# Side-chain swaps in a nanobody against a 4,5-dioxygenase

The target was a 4,5-dioxygenase from Bacteriovoracales, or possibly one domain of it.

Target sequence: MKIKYYHFHLYYDPQNINVATKVSEKLSSIFDLEIGRLWNKPVGPHPVGSCQVTVPVELFEKVAAWFLENRNGIDIFIHPITGDNIADHRDYIMWIGKSYKLHTNFFT

Starting nanobody: QVQLQESGGGLVQAGGSLRLSCAVSGITSGKLIMYWYRQAPGKQRELVAIITRRGRILYADSAKGRFTISRDNTKNTVYLQMDNLKPEDTAVYYCNAFKKRDRYWGQGTQVTVSS

The predicted pose of the binder on its target:
């Protein structure tokens, strides 16, 4: 198994999208990362509103540590990208804050 | 100059416990973000745990509930308490730290879990 990069997903209820926006803006001011749209509804496997951040392997440790200190109550779902979507969302996952049940039948 | 030195590895029966230590020199450990990794033969090095400067902690799923990372600033040491050890926990365990742009590794300590 080889990790190509990681996805970090900010998870939030609609009431907290402004907090998530500020967290994503602060993140982008520190790291040169690809940060996706802030969705205000579930999409794909994600059970709540979410924002995807793509993190290169060499930045994983720094970005993870940054979120531990700076997530401001936003929950973070972390998984690698290896080419096996099911395993990447089931077996190699990490959570900062509350964990959620994913809509994993999306991958089947 | 920052240096990391692991100790506490060894041979242990399944179900047993070990406590790994990562002695830090050249800086107060509270100024470092500290990481534990492990690598089994023929496998990728994998994250086990992170402890931030302010003491916030992340565990890999494989370690959650069985392993505990902690820091003792008076001894300038970071620990990994490993409980309910299983044969699949057999690996070389490394501590790692960042200071700004620089990454520091220890030499590694072998943990072997027999049935």
């Amino acid at each position: 198994m080889k990790i190509k990069y990681y996805h970090f997903h900010l998870y939030y209820d609609p009431q907290n999208i402004n907090v998530a926006t500020k967290v994503s803006e602060k993140l982008s001011s520190i790291f040169d990362l690809e940060i996706g749209r802030l969705w205000n509804k579930p999409v794909g496997p994600h059970p709540v509103g979410s924002c995807q951040v793509t993190v290169p392997v060499e930045l994983f440790e720094k970005v993870a540590a940054w979120f531990l200190e700076n997530r401001n109550g936003i929950d973070i779902f972390i998984h690698p990208i290896t080419g096996d979507n099911i395993a990447d969302h089931r077996d190699y996952i990490m959570w900062i804050g509350k964990s959620y049940k994913l809509h994993t039948n999306f991958f089947t | 100059q920052v240096q990391l030195q692991e100790s506490g590895g060894g041979l242990v029966q399944a179900g047993g416990s070990l406590r790994l230590s990562c002695a830090v020199s050249g800086i107060t450990s509270g100024k470092l973000i500290m990481y534990w990794y492990r690598q089994a033969p023929g496998k990728q090095r994998e994250l086990v745990a992170i402890i931030t400067r302010r003491g916030r902690i992340l565990y890999a799923d494989s370690a959650k509930g069985r392993f505990t990372i902690s820091r003792d600033n008076t001894k300038n040491t970071v620990y990994l308490q490993m409980d309910n050890l299983k044969p699949e926990d057999t690996a070389v365990y490394y501590c790692n730290a960042f200071k700004k742009r620089d990454r520091y590794w220890g030499q590694g300590t072998q943990v072997t879990v027999s049935s």

The site comprised a helical stretch from V57 to E69, strand residues M94 to I96, and loop residues M1 and Y92. Numbering runs sequentially along each chain, not by an antibody scheme.

All structures and binding outcomes here were computed, and none was measured. Each variant was built on and compared with the template, the best design up to that point. Swaps always refer to the nanobody.

## Y35F and R54K

Y35F in CDR1 with R54K in CDR2 left predicted binding about unchanged. F35 still lay against target E61 but lacked the hydroxyl that had bonded to its backbone. K54 touched target E69 without arginine's salt bridge. Neither polar link seemed essential, and the template stayed.

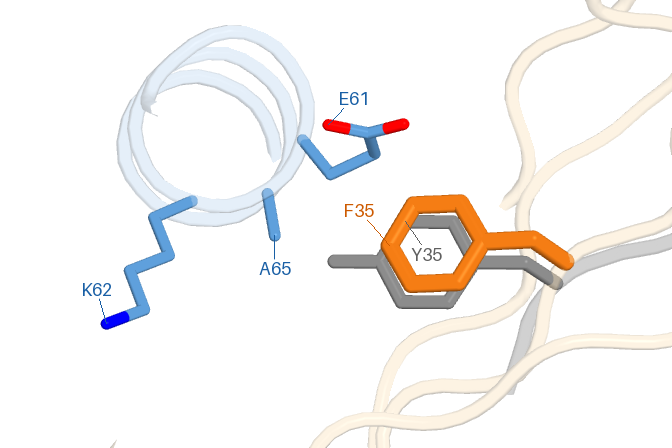
Y35F beside target E61, K62 and A65, with the old side chain gray, the new one orange and target residues blue. Here and below, any dashes link polar atoms that lie close in one sampled model; the description keeps to bonds found in a majority of the models.

## Y35F and R54D

Pairing Y35F with R54D gave a poorer predicted binder, which could not be placed reliably. It differed from the previous variant only in having aspartate instead of lysine at 54. Repulsion from target E69, the salt-bridge partner of R54, was a likely cause.

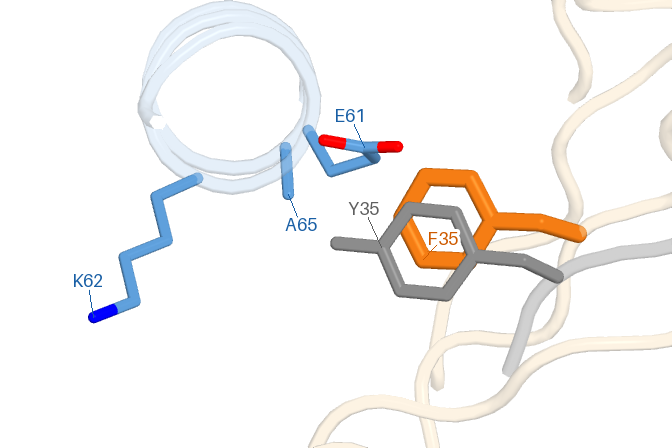
Y35F with target E61, K62 and A65.

## Y35F and R53S

Y35F with R53S in CDR2 made a better predicted binder and became the template. F35 stayed against target E61. R53 had only grazed target E69, serine made no lasting contact, and nanobody T52 lost its packing against E69. These contacts did not explain the gain.

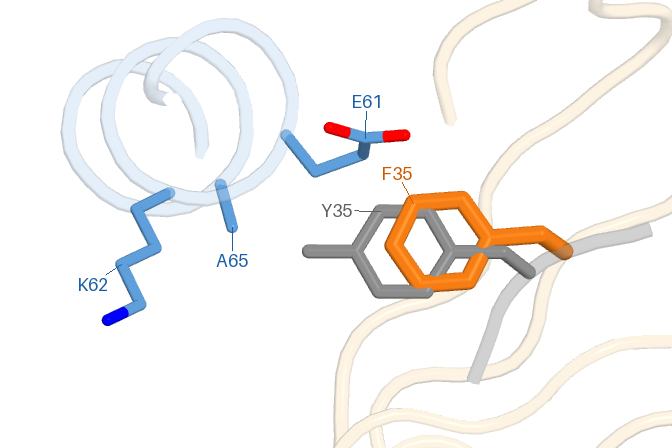
Y35F near target E61, K62 and A65.

## R54K and L58W

The CDR2 swaps R54K and L58W yielded a better predicted binder, and both were kept. L58 had touched target L68 and M94. The larger tryptophan also reached target I96 and hydrogen-bonded to the backbone of target W95, plausibly suiting a hydrophobic patch beside a strand. K54 traded the salt bridge to target E69 for a backbone hydrogen bond.

Elsewhere, nanobody T52 regained its packing against E69, nanobody K100 made a backbone hydrogen bond to target K62, and nanobody D61 left target I93. Neither swap's share of the gain was isolated.

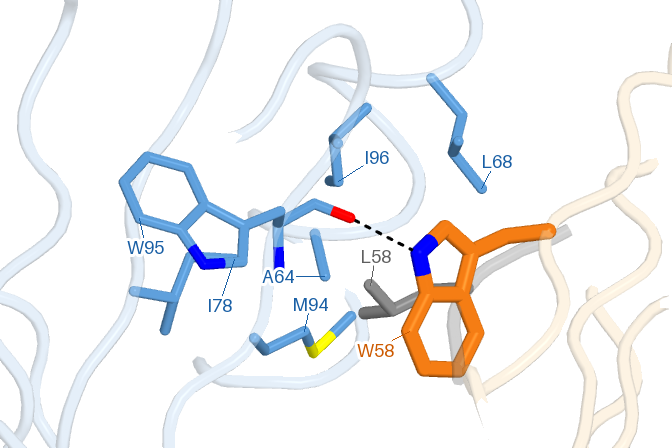
L58W among target L68, M94, W95 and I96.

## I33W and I57V

With I33W in CDR1 and I57V in CDR2, the variant was a far poorer predicted binder, with no dependable pose. I33 had rested on target A65, while I57 only brushed target L68. Tryptophan may have been too bulky to fit against the helix.

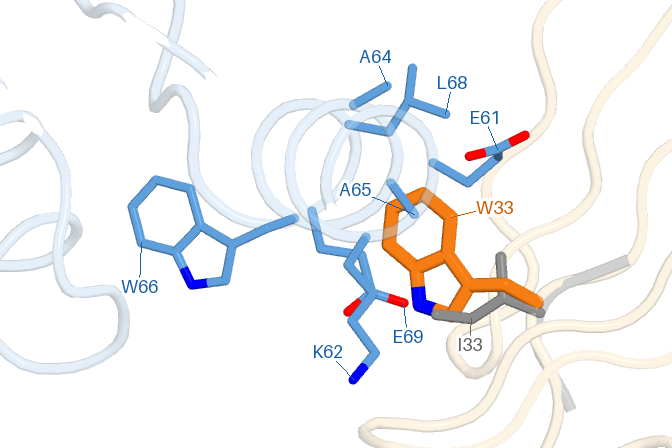
I33W near target A65, W66 and E69, with the variant laid onto the template's pose.

## F35Y and F98L

F35Y with F98L in CDR3 also produced a far poorer predicted binder, whose placement was uncertain. Both phenylalanines had touched target E61, and F98 also met target K62. Since tyrosine had occupied 35 in the starting design, the contacts offered no simple explanation.

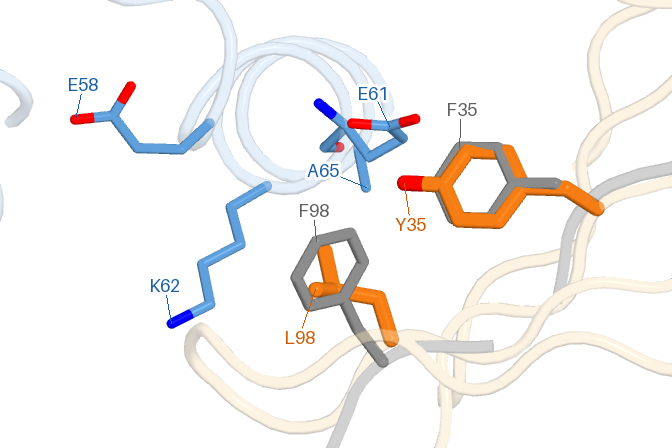
F98L and F35Y near target E61, K62 and A65, overlaid on the template's pose.

## I33A, R56L and F98L

Combining I33A, R56L in CDR2 and F98L gave a far better predicted binder, the next template. A33 scarcely reached target A65. L56 kept arginine's contact with target E69 but not with L68. L98 still lay against target E61 and K62, and nanobody R103 gained contact with target E58.

Smaller side chains may have let the nanobody settle more comfortably, though no single swap could be credited. Leucine at 98 was evidently acceptable in this setting.

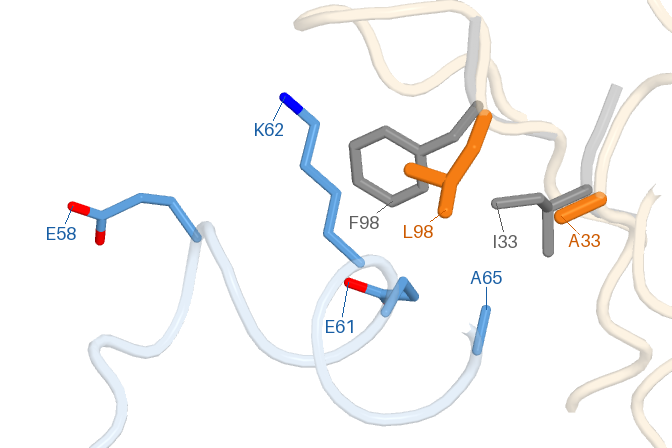
F98L and I33A with target E58, E61, K62 and A65.

## I50P and L56V

I50P and L56V, both in CDR2, made a far poorer predicted binder that found no convincing position. I50 had covered target L68, and L56 had met target E69. Proline may have distorted the backbone, or the shorter valine may have fallen short.

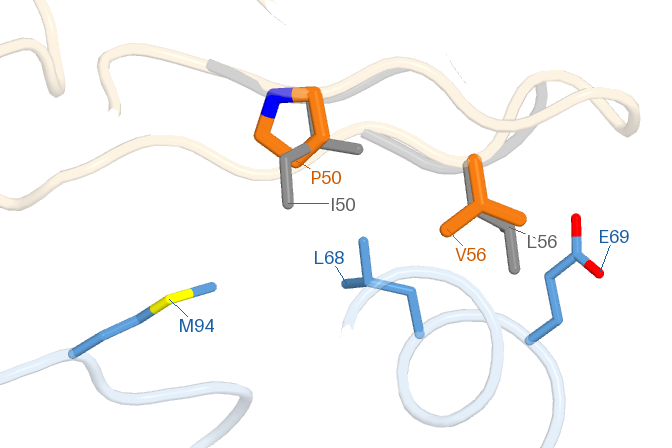
L56V and I50P near target L68, E69 and M94, overlaid on the template's pose.

## F35H, K54R and W58V

The variant carrying F35H, K54R and W58V was a far poorer predicted binder and docked differently. H35 touched target F60 and hydrogen-bonded to target E61, while R54 lost hold of target E69. V58 lay on target A65, L68 and E69, away from the strand that tryptophan had engaged. Losing that anchor may have contributed.

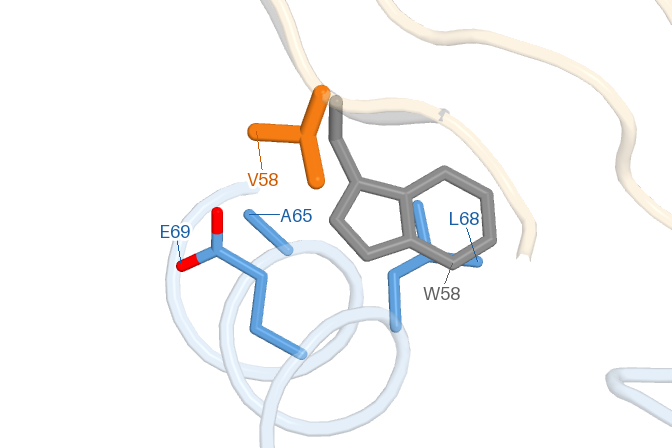
W58V with target A65, L68 and E69, with the old binder laid onto the new pose.

## T52V and S53P

A far poorer predicted binder, lacking a trustworthy pose, resulted from T52V and S53P in CDR2. T52 had nestled among target A65, L68 and E69 and hydrogen-bonded to E69, which S53 only skimmed. Valine could not supply that bond, and proline may have strained the loop.

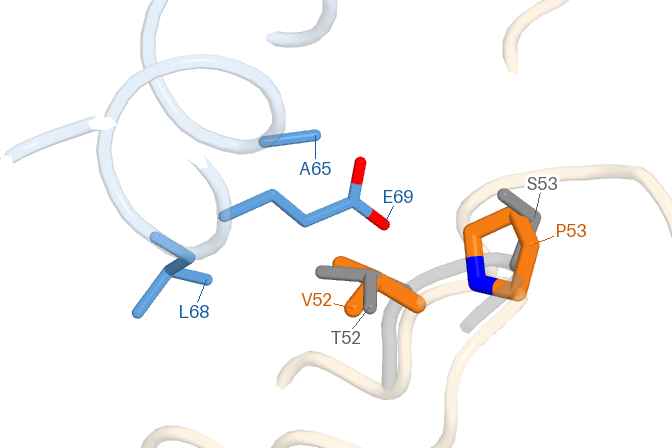
T52V and S53P near target A65, L68 and E69, overlaid on the template's pose.

## R101E

R101E in CDR3 made little difference to predicted binding and was not kept. Arginine had hardly touched target K62, whereas the oppositely charged glutamate formed a salt bridge with it. Nanobody K100 lost its backbone hydrogen bond to K62, perhaps cancelling the benefit.

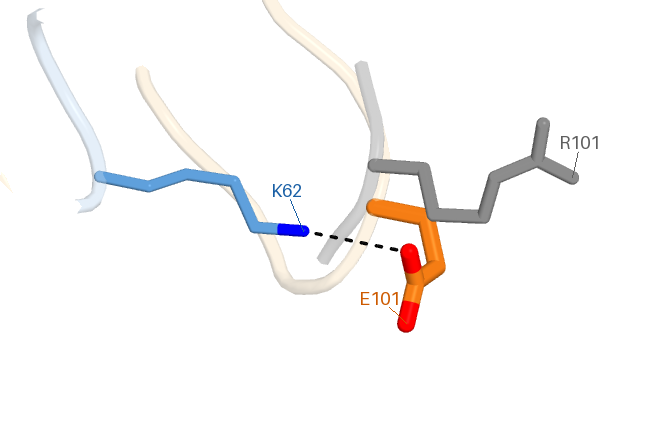
R101E beside target K62.

## T52L

T52L alone created a far poorer predicted binder with a different pose. Leucine kept contact with target A65 but lost L68 and E69, including the hydrogen bond. Together with the valine variant, this suggested that position 52 needed a small side chain with a hydroxyl.

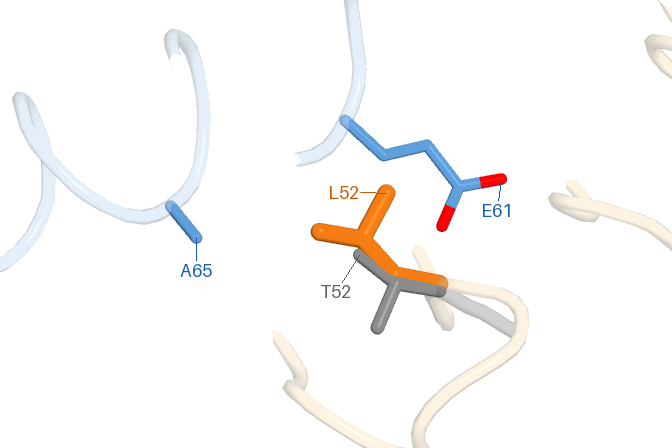
T52L near target E61 and A65, with the old binder laid onto the new pose.

## L56H and L98F

Predicted binding stayed about level with L56H and L98F, so the template stood. H56 touched target L68 as well as E69, and F98 met target E61 and K62 as leucine had. New backbone hydrogen bonds, from nanobody S53 to target E69 and nanobody R103 to target V57, brought no clear advantage.

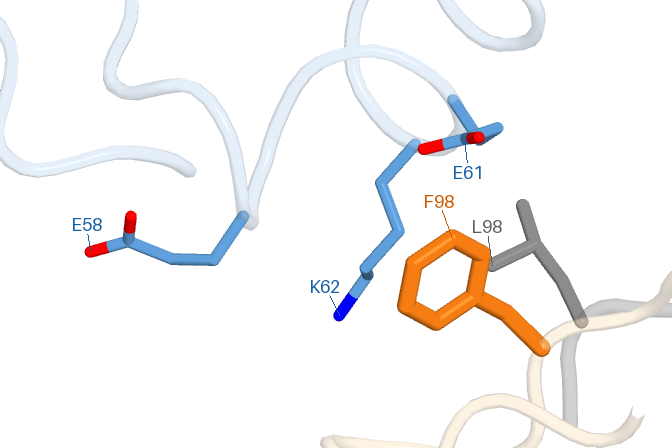
L98F with target E58, E61 and K62.

## W58Y and K100M

W58Y with K100M in CDR3 was a far poorer predicted binder, and its pose was unresolved. Tyrosine may not have reproduced tryptophan's reach across target L68, M94 and I96 or its bond to W95. K100 had bonded to target K62, however, so either swap could have been responsible.

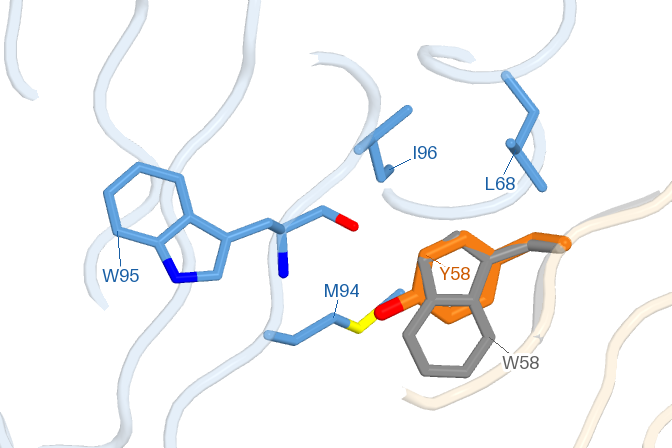
W58Y near target L68, M94, W95 and I96, overlaid on the template's pose.

## F35M and L56F

F35M and L56F led to a far poorer predicted binder, and the pose shifted. The flexible methionine did not hold the ring's contact with target E61, while F56 lay against target L68 instead of E69. The swaps' effects could not be separated.

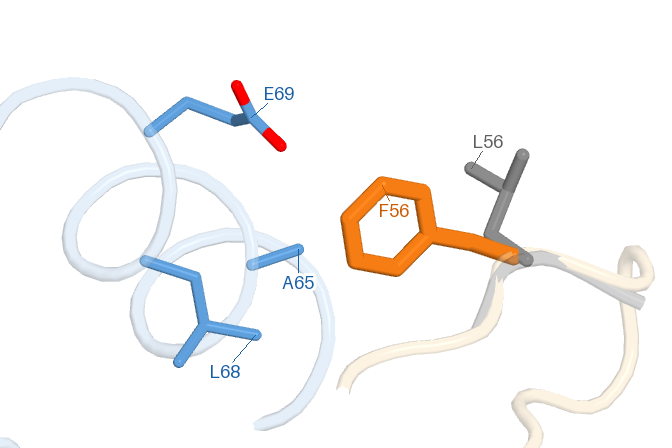
L56F with target A65, L68 and E69, with the old binder laid onto the new pose.

## N96L

The single CDR3 swap N96L gave a better predicted binder, which became the template. Asparagine had been at the edge of contact with target E61, whereas leucine packed against it, although nanobody R103 lost touch with target E58. Glutamate has a nonpolar stem beneath its charged tip, which leucine probably covered better.

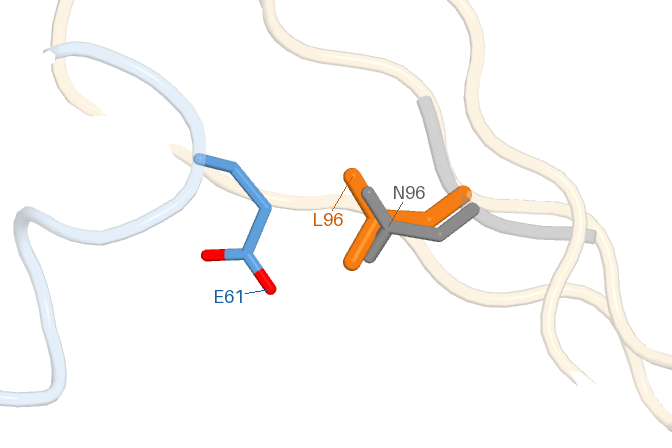
N96L beside target E61.

## F35K

F35K made a far poorer predicted binder, with no credible placement. Although lysine could in principle pair with target E61, it removed the ring that had lain against that residue. A flat packing surface apparently mattered more here than an opposite charge.

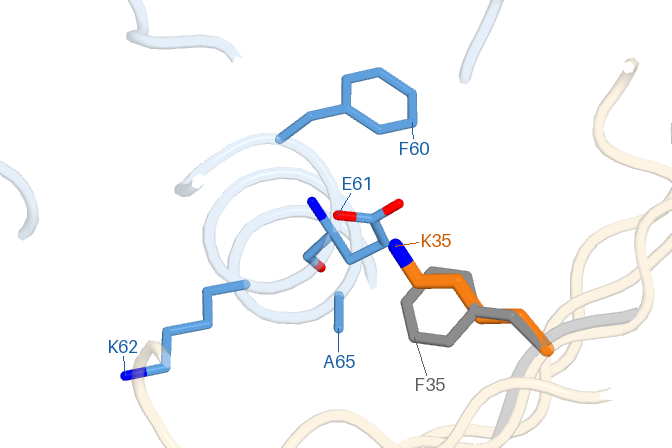
F35K near target F60, E61, K62 and A65, overlaid on the template's pose.

## The final design

The best design carried I33A, Y35F, R53S, R54K, R56L, L58W, N96L and F98L. It was a far better predicted binder than the start, with a confidently modelled interface.

Final nanobody: QVQLQESGGGLVQAGGSLRLSCAVSGITSGKLAMFWYRQAPGKQRELVAIITSKGLIWYADSAKGRFTISRDNTKNTVYLQMDNLKPEDTAVYYCLALKKRDRYWGQGTQVTVSS

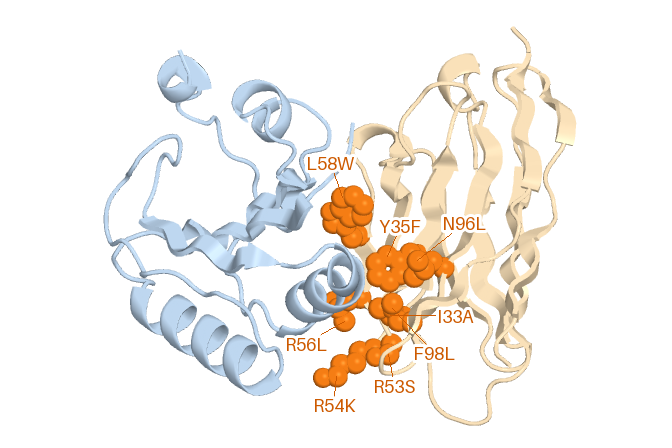
The final complex, with the target pale blue, the binder pale orange and side chains that differ from the start as orange spheres.

## What this target wants from a binder

Around target E61, the predictions favored nonpolar packing from nanobody F35, L96 and L98, with phenylalanine also tolerated at 98. Nanobody Y37 and R103, never varied, supplied a hydrogen bond and a salt bridge to E61.

Near target A65, L68 and E69, they favored the small, hydrogen-bonding T52, supported by nanobody I50, S53, K54 and L56. Tryptophan at nanobody 58 was preferred for spanning target L68 and the M94 to I96 strand. Framework Q44 and L47 completed the interface, against target M1 and Y92, and F60 and M94, respectively.

The predictions argued most directly against lysine at 35, leucine at 52 and aspartate at 54. Bulk at 33, prolines at 50 or 53, methionine or histidine at 35 and smaller residues at 58 also looked unfavorable, though these were tried only alongside other swaps.